# Designing a minibinder against RNA 2',3'-cyclic phosphodiesterase

The target is RNA 2',3'-cyclic phosphodiesterase from the Terrabacteria group.

Target sequence: MRVFVAVALAPALREAIGGVRSRLNSAGSALRWVPPDNLHFTLKFLGEIAEARVAGIADAAREVAGRTGRFEITLAGLGAFPSPRRPQVVWVGVGDGADRLVALAGDLDTALYRLKFPREHRPFQPHLTVARVRRAGPVPDLSGPLDGLAGLVLGSQPVDALLVMESTLNPAGATYRPVDTVRLREVA

Starting binder: MELFDEDDKSPAVETARKVYEKRRAEATTLEEKKAAAEEALDAVPGNPYIEEAFGYKAERLEEKQ

The two are predicted to dock like this:
Amino acid sequence: MRVFVAVALAPALREAIGGVRSRLNSAGSALRWVPPDNLHFTLKFLGEIAEARVAGIADAAREVAGRTGRFEITLAGLGAFPSPRRPQVVWVGVGDGADRLVALAGDLDTALYRLKFPREHRPFQPHLTVARVRRAGPVPDLSGPLDGLAGLVLGSQPVDALLVMESTLNPAGATYRPVDTVRLREVA
Amino acid sequence: MELFDEDDKSPAVETARKVYEKRRAEATTLEEKKAAAEEALDAVPGNPYIEEAFGYKAERLEEKQ
């Protein structure tokens, strides 16, 4: 089964993400929007994992969560990969609390490495993928609509749980199912 | 051209490569080749390096048409 560890988008912020869609309305059908229930911040992607190993992953996530105080993150900034002019992905960034997400992702990577899961070679970059560019048709130039939005604040949410997620690939995209949820430590 | 350095062993790169190559090997039309890239992107949620790298690959497929 394909497994990753994530923080979900708080339901309260789904309307703000709808506002991103409105700002990019000029792209029309060129964008395939991530369903609201699939919006998340990936902390560690583990790939194809034998089902028997999933309990160990959940235990590692629980150990990290148990020593991590809950915190707030601010969703801020809109951008595109590889660039606004030739986008393939549209994302929302993290302002305040980004360093806390980086630290959390690093702690997960270390705990999972002790269980013989490979290290992530690249720096962790907190972001929320909100849309992908459809392969059919022309690639939209989003540099105009995205201009000046690197500092746009969309709202804040708590980080109070980690989700151990199963990903299933189908023709319409991926579906995600939580196989475990672990709570962060309840302190300020 | 390869999407990534062949020595990159991260789970995200390995997953994306395997999904792409499996789907790509079955592809005979340009649309099927593009679908292979989309399927690989969907297989690795929220990884900016995969999203950027496959973006360049998809752009190259578009340009050949």

Every structure and outcome here comes from computer prediction, and none has been measured in an assay.

## The helices and the central loop

What does A58->V do in the binder's helix 3?

Result: The substitution is predicted to boost binding. A58 only grazes the target's Q88 and R135, while valine settles against Q88, probably because its branched side chain fills space that a methyl group cannot. The binder's S10 also gains a hydrogen bond to the target's E120. This candidate replaces the starting design as the reference, the design to beat.

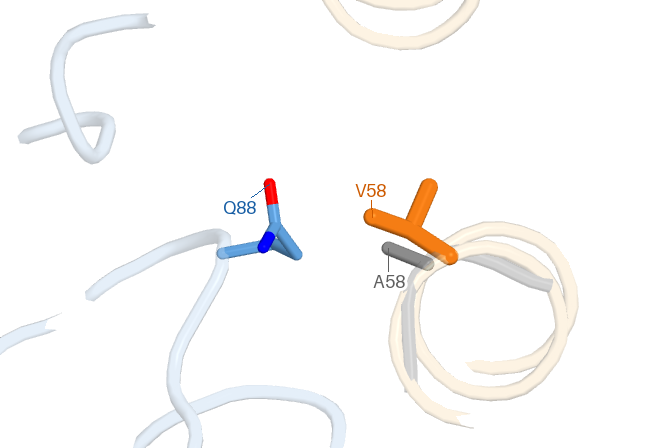
A58->V beside the target's Q88, with the old binder overlaid on the new pose, the old side chain gray, the new one orange and target residues blue. In every panel, a dashed line is a polar contact in that particular model; the text counts only contacts that most of the models share.

How does V19->I fare in the binder's helix 1?

Result: It outperforms the reference in silico. V19 has no consistent target contact, and the longer isoleucine just reaches the target's R2. Elsewhere, the binder's P45 gains contact with the target's H40, while its E51 loses a salt bridge to the target's R132. These mixed changes offer no clear explanation. I19 joins V58 in the reference.

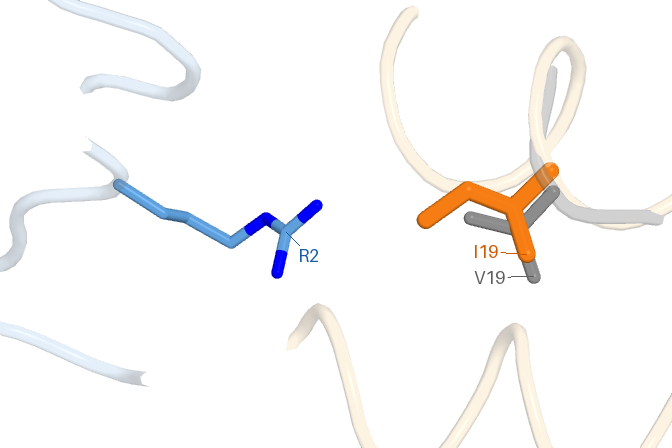
V19->I with the target's R2.

What about E14->Q in helix 1 together with N47->L in the central loop, between helices 2 and 3?

Result: The pair is predicted to diminish binding. Binder position 14 has no stable target contact either way, and L47 brushes the target's F45 and H127, where N47 held nothing. Farther off, the binder's E38 loses its salt bridge to the target's R135, though it gains a hydrogen bond to that residue's backbone. Neither substitution can be blamed alone, and the reference is unchanged.

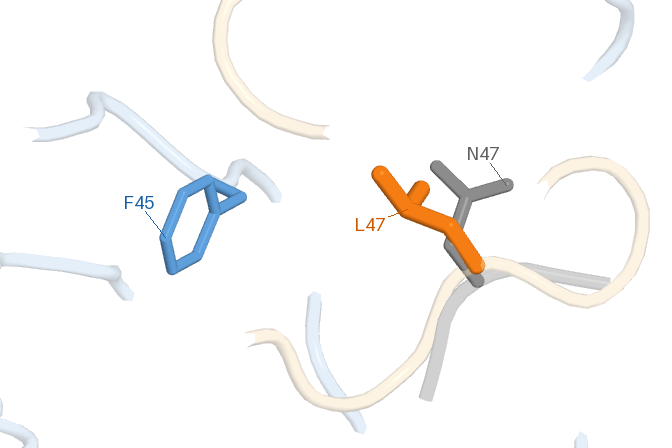
N47->L with the target's F45.

How does the binder respond to A35->L in helix 2 and Y49->F in helix 3?

Result: This candidate underperforms by a wide margin in silico and is dropped. L35 rests against the target's R135, as alanine did. F49 still lies against the target's R122, but without the tyrosine hydroxyl it loses the hydrogen bond. That loss is a plausible cause, although the bulkier leucine may contribute.

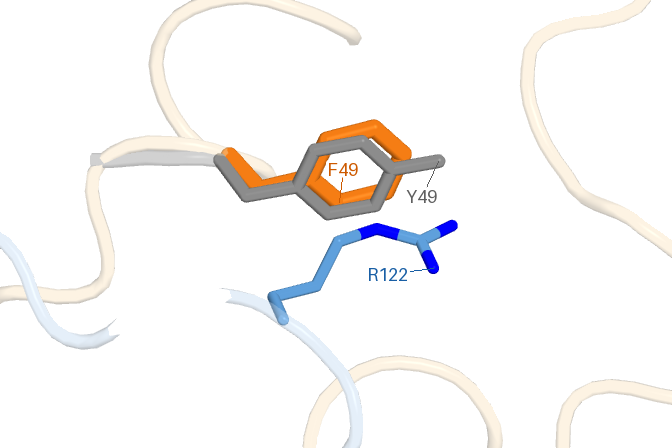
Y49->F with the target's R122.

## The acidic side chains of helices 2 and 3

What happens with D42->I in helix 2?

Result: Predicted binding falls sharply. The binder's D42 forms salt bridges with the target's R32 and R132 and touches its L169. With isoleucine, the model finds no reliable placement for the binder. A hydrocarbon side chain cannot pair with arginines, so the negative charge is probably central here. D42 stays.

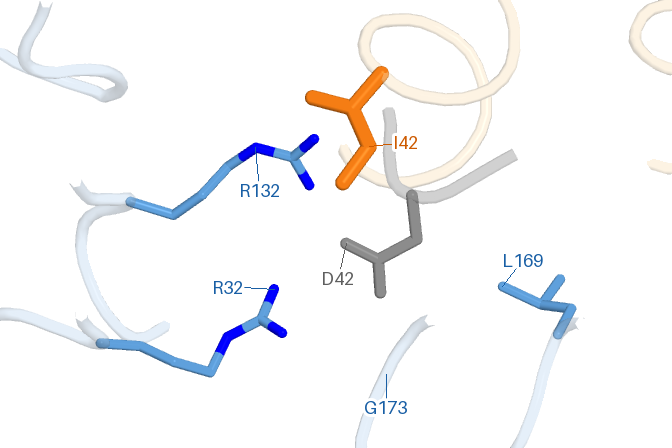
D42->I overlaid on the earlier design's pose, with the target's R32, R132, L169 and G173.

What follows from A12->P in helix 1 combined with E51->R in helix 3?

Result: The candidate falls far behind in silico and is discarded. In the reference, A12 lies against the target's F45, and E51 touches the target's V89 and hydrogen bonds to its H127 and T129. After the substitutions, the binder's position becomes uncertain. Proline can distort a helix, and arginine brings length and positive charge near the target's R132, so either could be responsible.

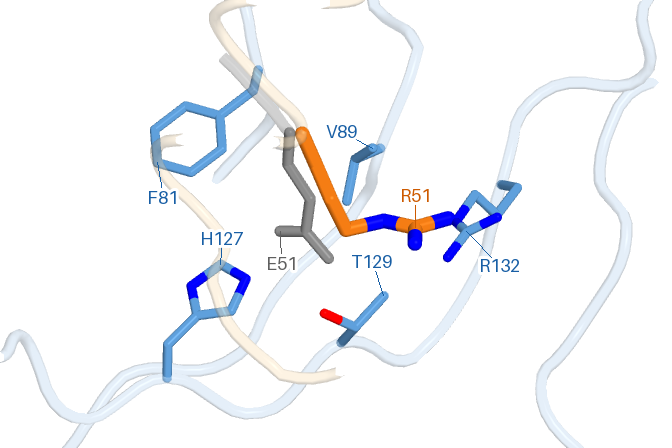
E51->R overlaid on the earlier design's pose, with the target's F81, V89, H127, T129 and R132.

And E31->A, in helix 2?

Result: It is predicted to diminish binding greatly. The binder's E31 leans on the target's R135, which alanine scarcely reaches, and the binder's E39 also loses contact with the target's L169. Glutamate probably offers both reach and a complementary charge beside the arginine. The reference keeps E31.

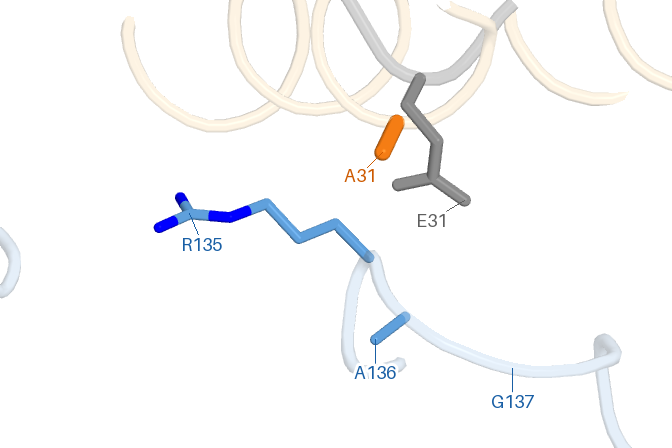
E31->A with the target's R135, A136 and G137.

## Facing the target's strands and its R135 loop

What does G46->S do in the binder's central loop?

Result: The candidate underperforms in silico. Glycine only skims the target's T42, H127 and T129, whereas serine touches V89 and hydrogen bonds to H127 and T129. However, the binder's K34 and A35 give up interactions with the target's R135, and its S10 loses the bond to E120. The loop may need glycine's small size or backbone freedom, and new local bonds do not guarantee a better interface. G46 is retained.

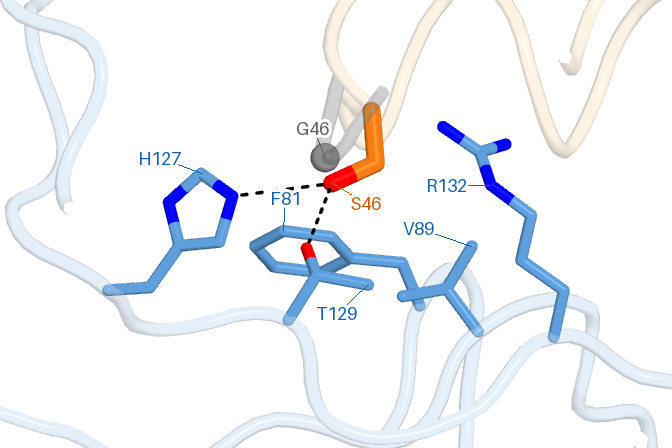
G46->S with the target's F81, V89, H127, T129 and R132, the old binder overlaid on the new pose.

How do K9->L in the N-terminal loop and T15->W in helix 1 fare together?

Result: Predicted binding drops steeply, and both are rejected. K9 lightly touches the target's P118 and T15 sits against its F45, but the candidate has no dependable docked arrangement. Tryptophan may be too large for the threonine's place, though its effect cannot be separated from the leucine's.

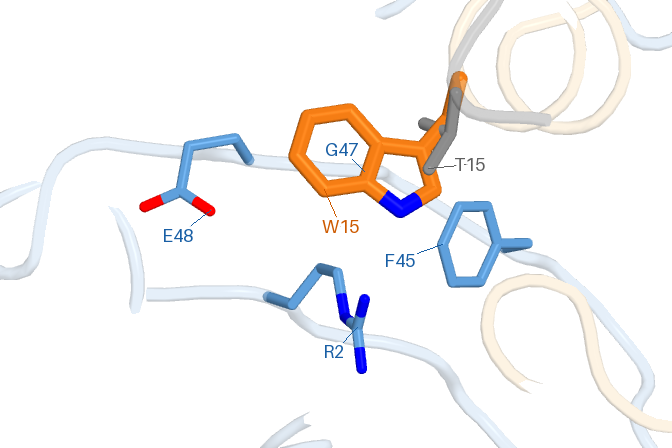
T15->W with the target's R2, F45, G47 and E48.

What comes of K34->S in helix 2 with E51->L in helix 3?

Result: Together they are predicted to diminish binding. S34 touches the target's R135 and A136 but lacks the lysine's hydrogen bond to the R135 backbone. L51 keeps contact with the target's V89 but cannot hydrogen bond to H127 or T129, and the binder shifts on the target. Either loss of polar bonding could matter, and neither substitution is kept.

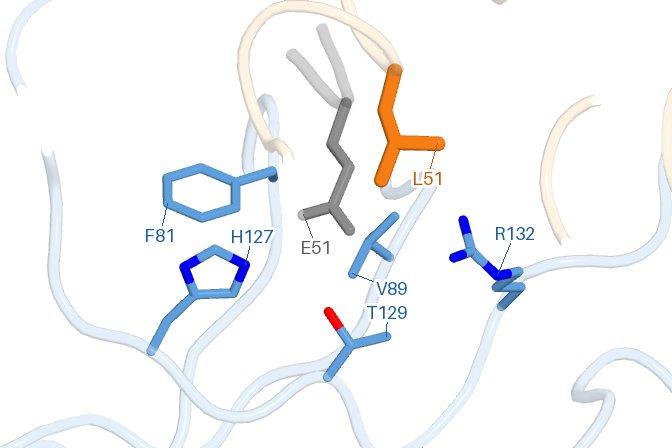
E51->L with the target's F81, V89, H127, T129 and R132.

What about K34->Y alone?

Result: It underperforms heavily in silico. Like serine, tyrosine touches the target's R135 and A136 and misses the backbone hydrogen bond, suggesting that lysine's long, flexible donor suits this loop. The serine candidate lost that bond with a smaller setback, so the ring's bulk may add a cost. K34 remains.

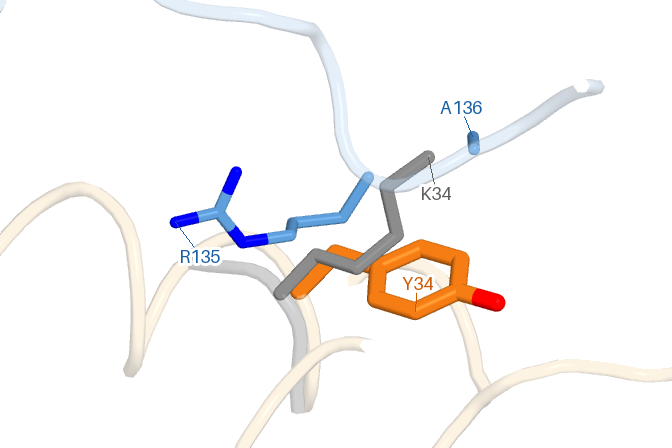
K34->Y with the target's R135 and A136, the old binder overlaid on the new pose.

How does V13->Y affect the design from helix 1?

Result: The substitution is predicted to diminish binding and is set aside. V13 grazes the target's R122, while tyrosine finds no lasting target partner. The binder's Y49 trades its hydrogen bond to R122 for one to the backbone of the target's P123. Backbone bonds also appear from the binder's D42 and A43 to the target's Y176 and S167, so the contacts do not clearly explain the decline.

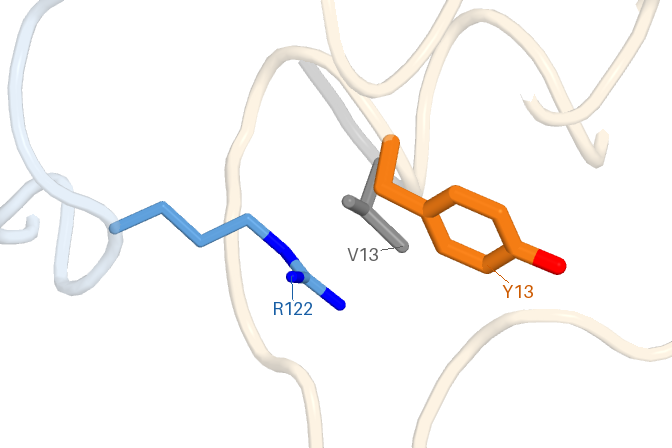
V13->Y with the target's R122.

What happens with A43->G in helix 2 and E51->A in helix 3?

Result: In silico, the pair underperforms the reference. A43 rests on the target's R2, whereas glycine makes only faint contact with R2, F45 and L169 and may loosen the helix. A51 touches the target's F81 and V89 but loses the hydrogen bonds to H127 and T129. Neither is adopted. Every candidate lacking E51 fares worse, which suggests those bonds matter, though each also carries a second substitution.

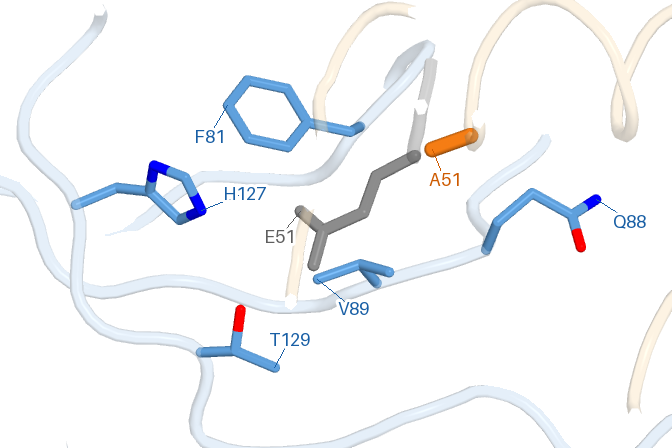
E51->A with the target's F81, Q88, V89, H127 and T129.

## The central loop and the chain termini

What does N47->L do when paired with K64->E in helix 3?

Result: This combination is predicted to boost binding and becomes the reference. Where N47 had no persistent contact, leucine now nestles against the target's T42 and F45, a suitable setting for a nonpolar side chain. The binder's I19 also reaches the target's L169. Position 64 has no stable contact either way, although a negative charge could suit this arginine-rich target. Since N47->L underperformed alongside E14->Q, its partner seems to matter, and neither substitution earns sole credit.

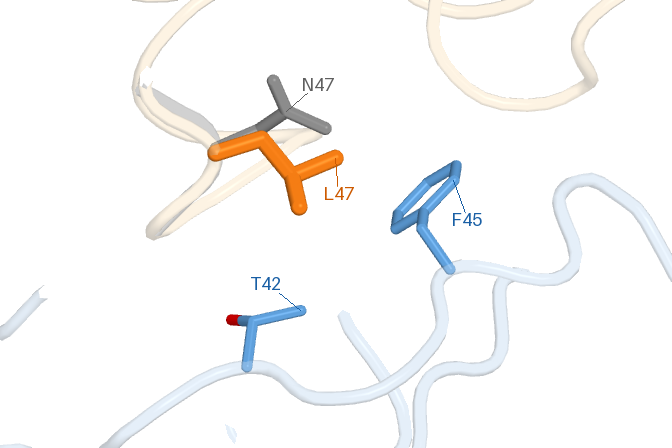
N47->L with the target's T42 and F45.

What does D7->E do in the binder's N-terminal loop?

Result: Predicted binding is essentially unchanged. Neither side chain holds a target contact, and the charge is the same, so an extra methylene probably has little to act on. The reference keeps D7.

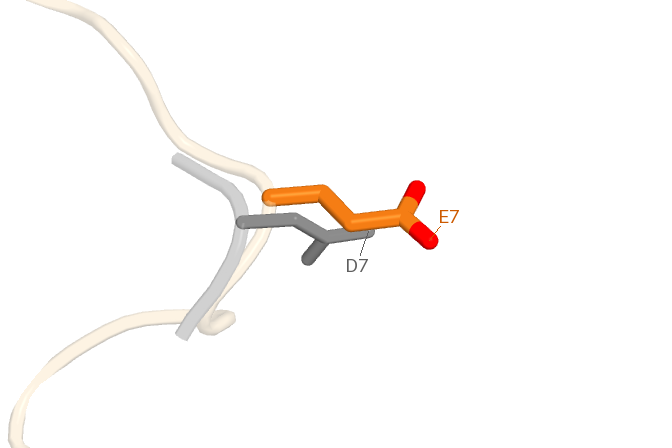
D7->E, with no target residue near enough to draw.

## The whole interface

The best design carries A58->V, V19->I, N47->L and K64->E. It far outperforms the starting binder in silico, and its interface is predicted with confidence.

Final binder: MELFDEDDKSPAVETARKIYEKRRAEATTLEEKKAAAEEALDAVPGLPYIEEAFGYKVERLEEEQ

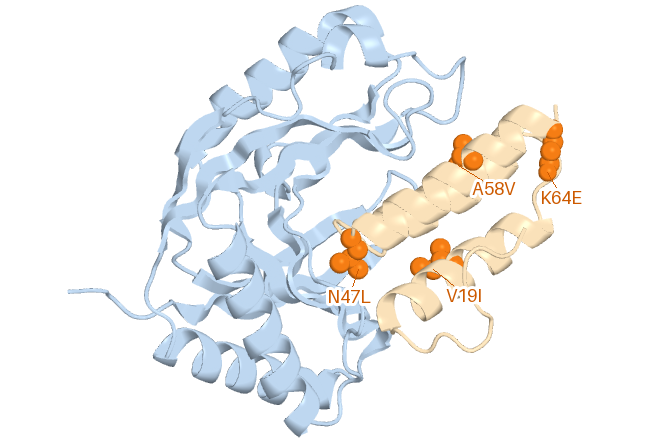
The final complex, with the target pale blue, the binder pale orange and side chains that differ from the start as orange spheres.

The predictions favor a binder that meets this target's arginines with acidic side chains: D42 against the target's R32 and R132, and E31 against its R135. The binder's D8, E38, E59 and E63 add salt bridges in the model, though none was tested. Hydrogen bonding also appears valuable, from the binder's K34 to the target's R135 backbone and, less certainly, from E51 to the target's H127 and T129 and from Y49 to the target's loop around E120 and R122.

Around these polar contacts, the predictions favor modest nonpolar side chains: valine at binder position 58, isoleucine at 19 and, in company with E64, leucine at 47. These sit beside a central loop whose P45 lies against the target's aromatic residues and whose position 46 does better as glycine than serine. The predictions argue against removing the acids at binder positions 31 and 42, and against tyrosine at 13 or 34. Proline at 12, tryptophan at 15 and arginine at 51 are also suspect, though each was tried only as part of a pair.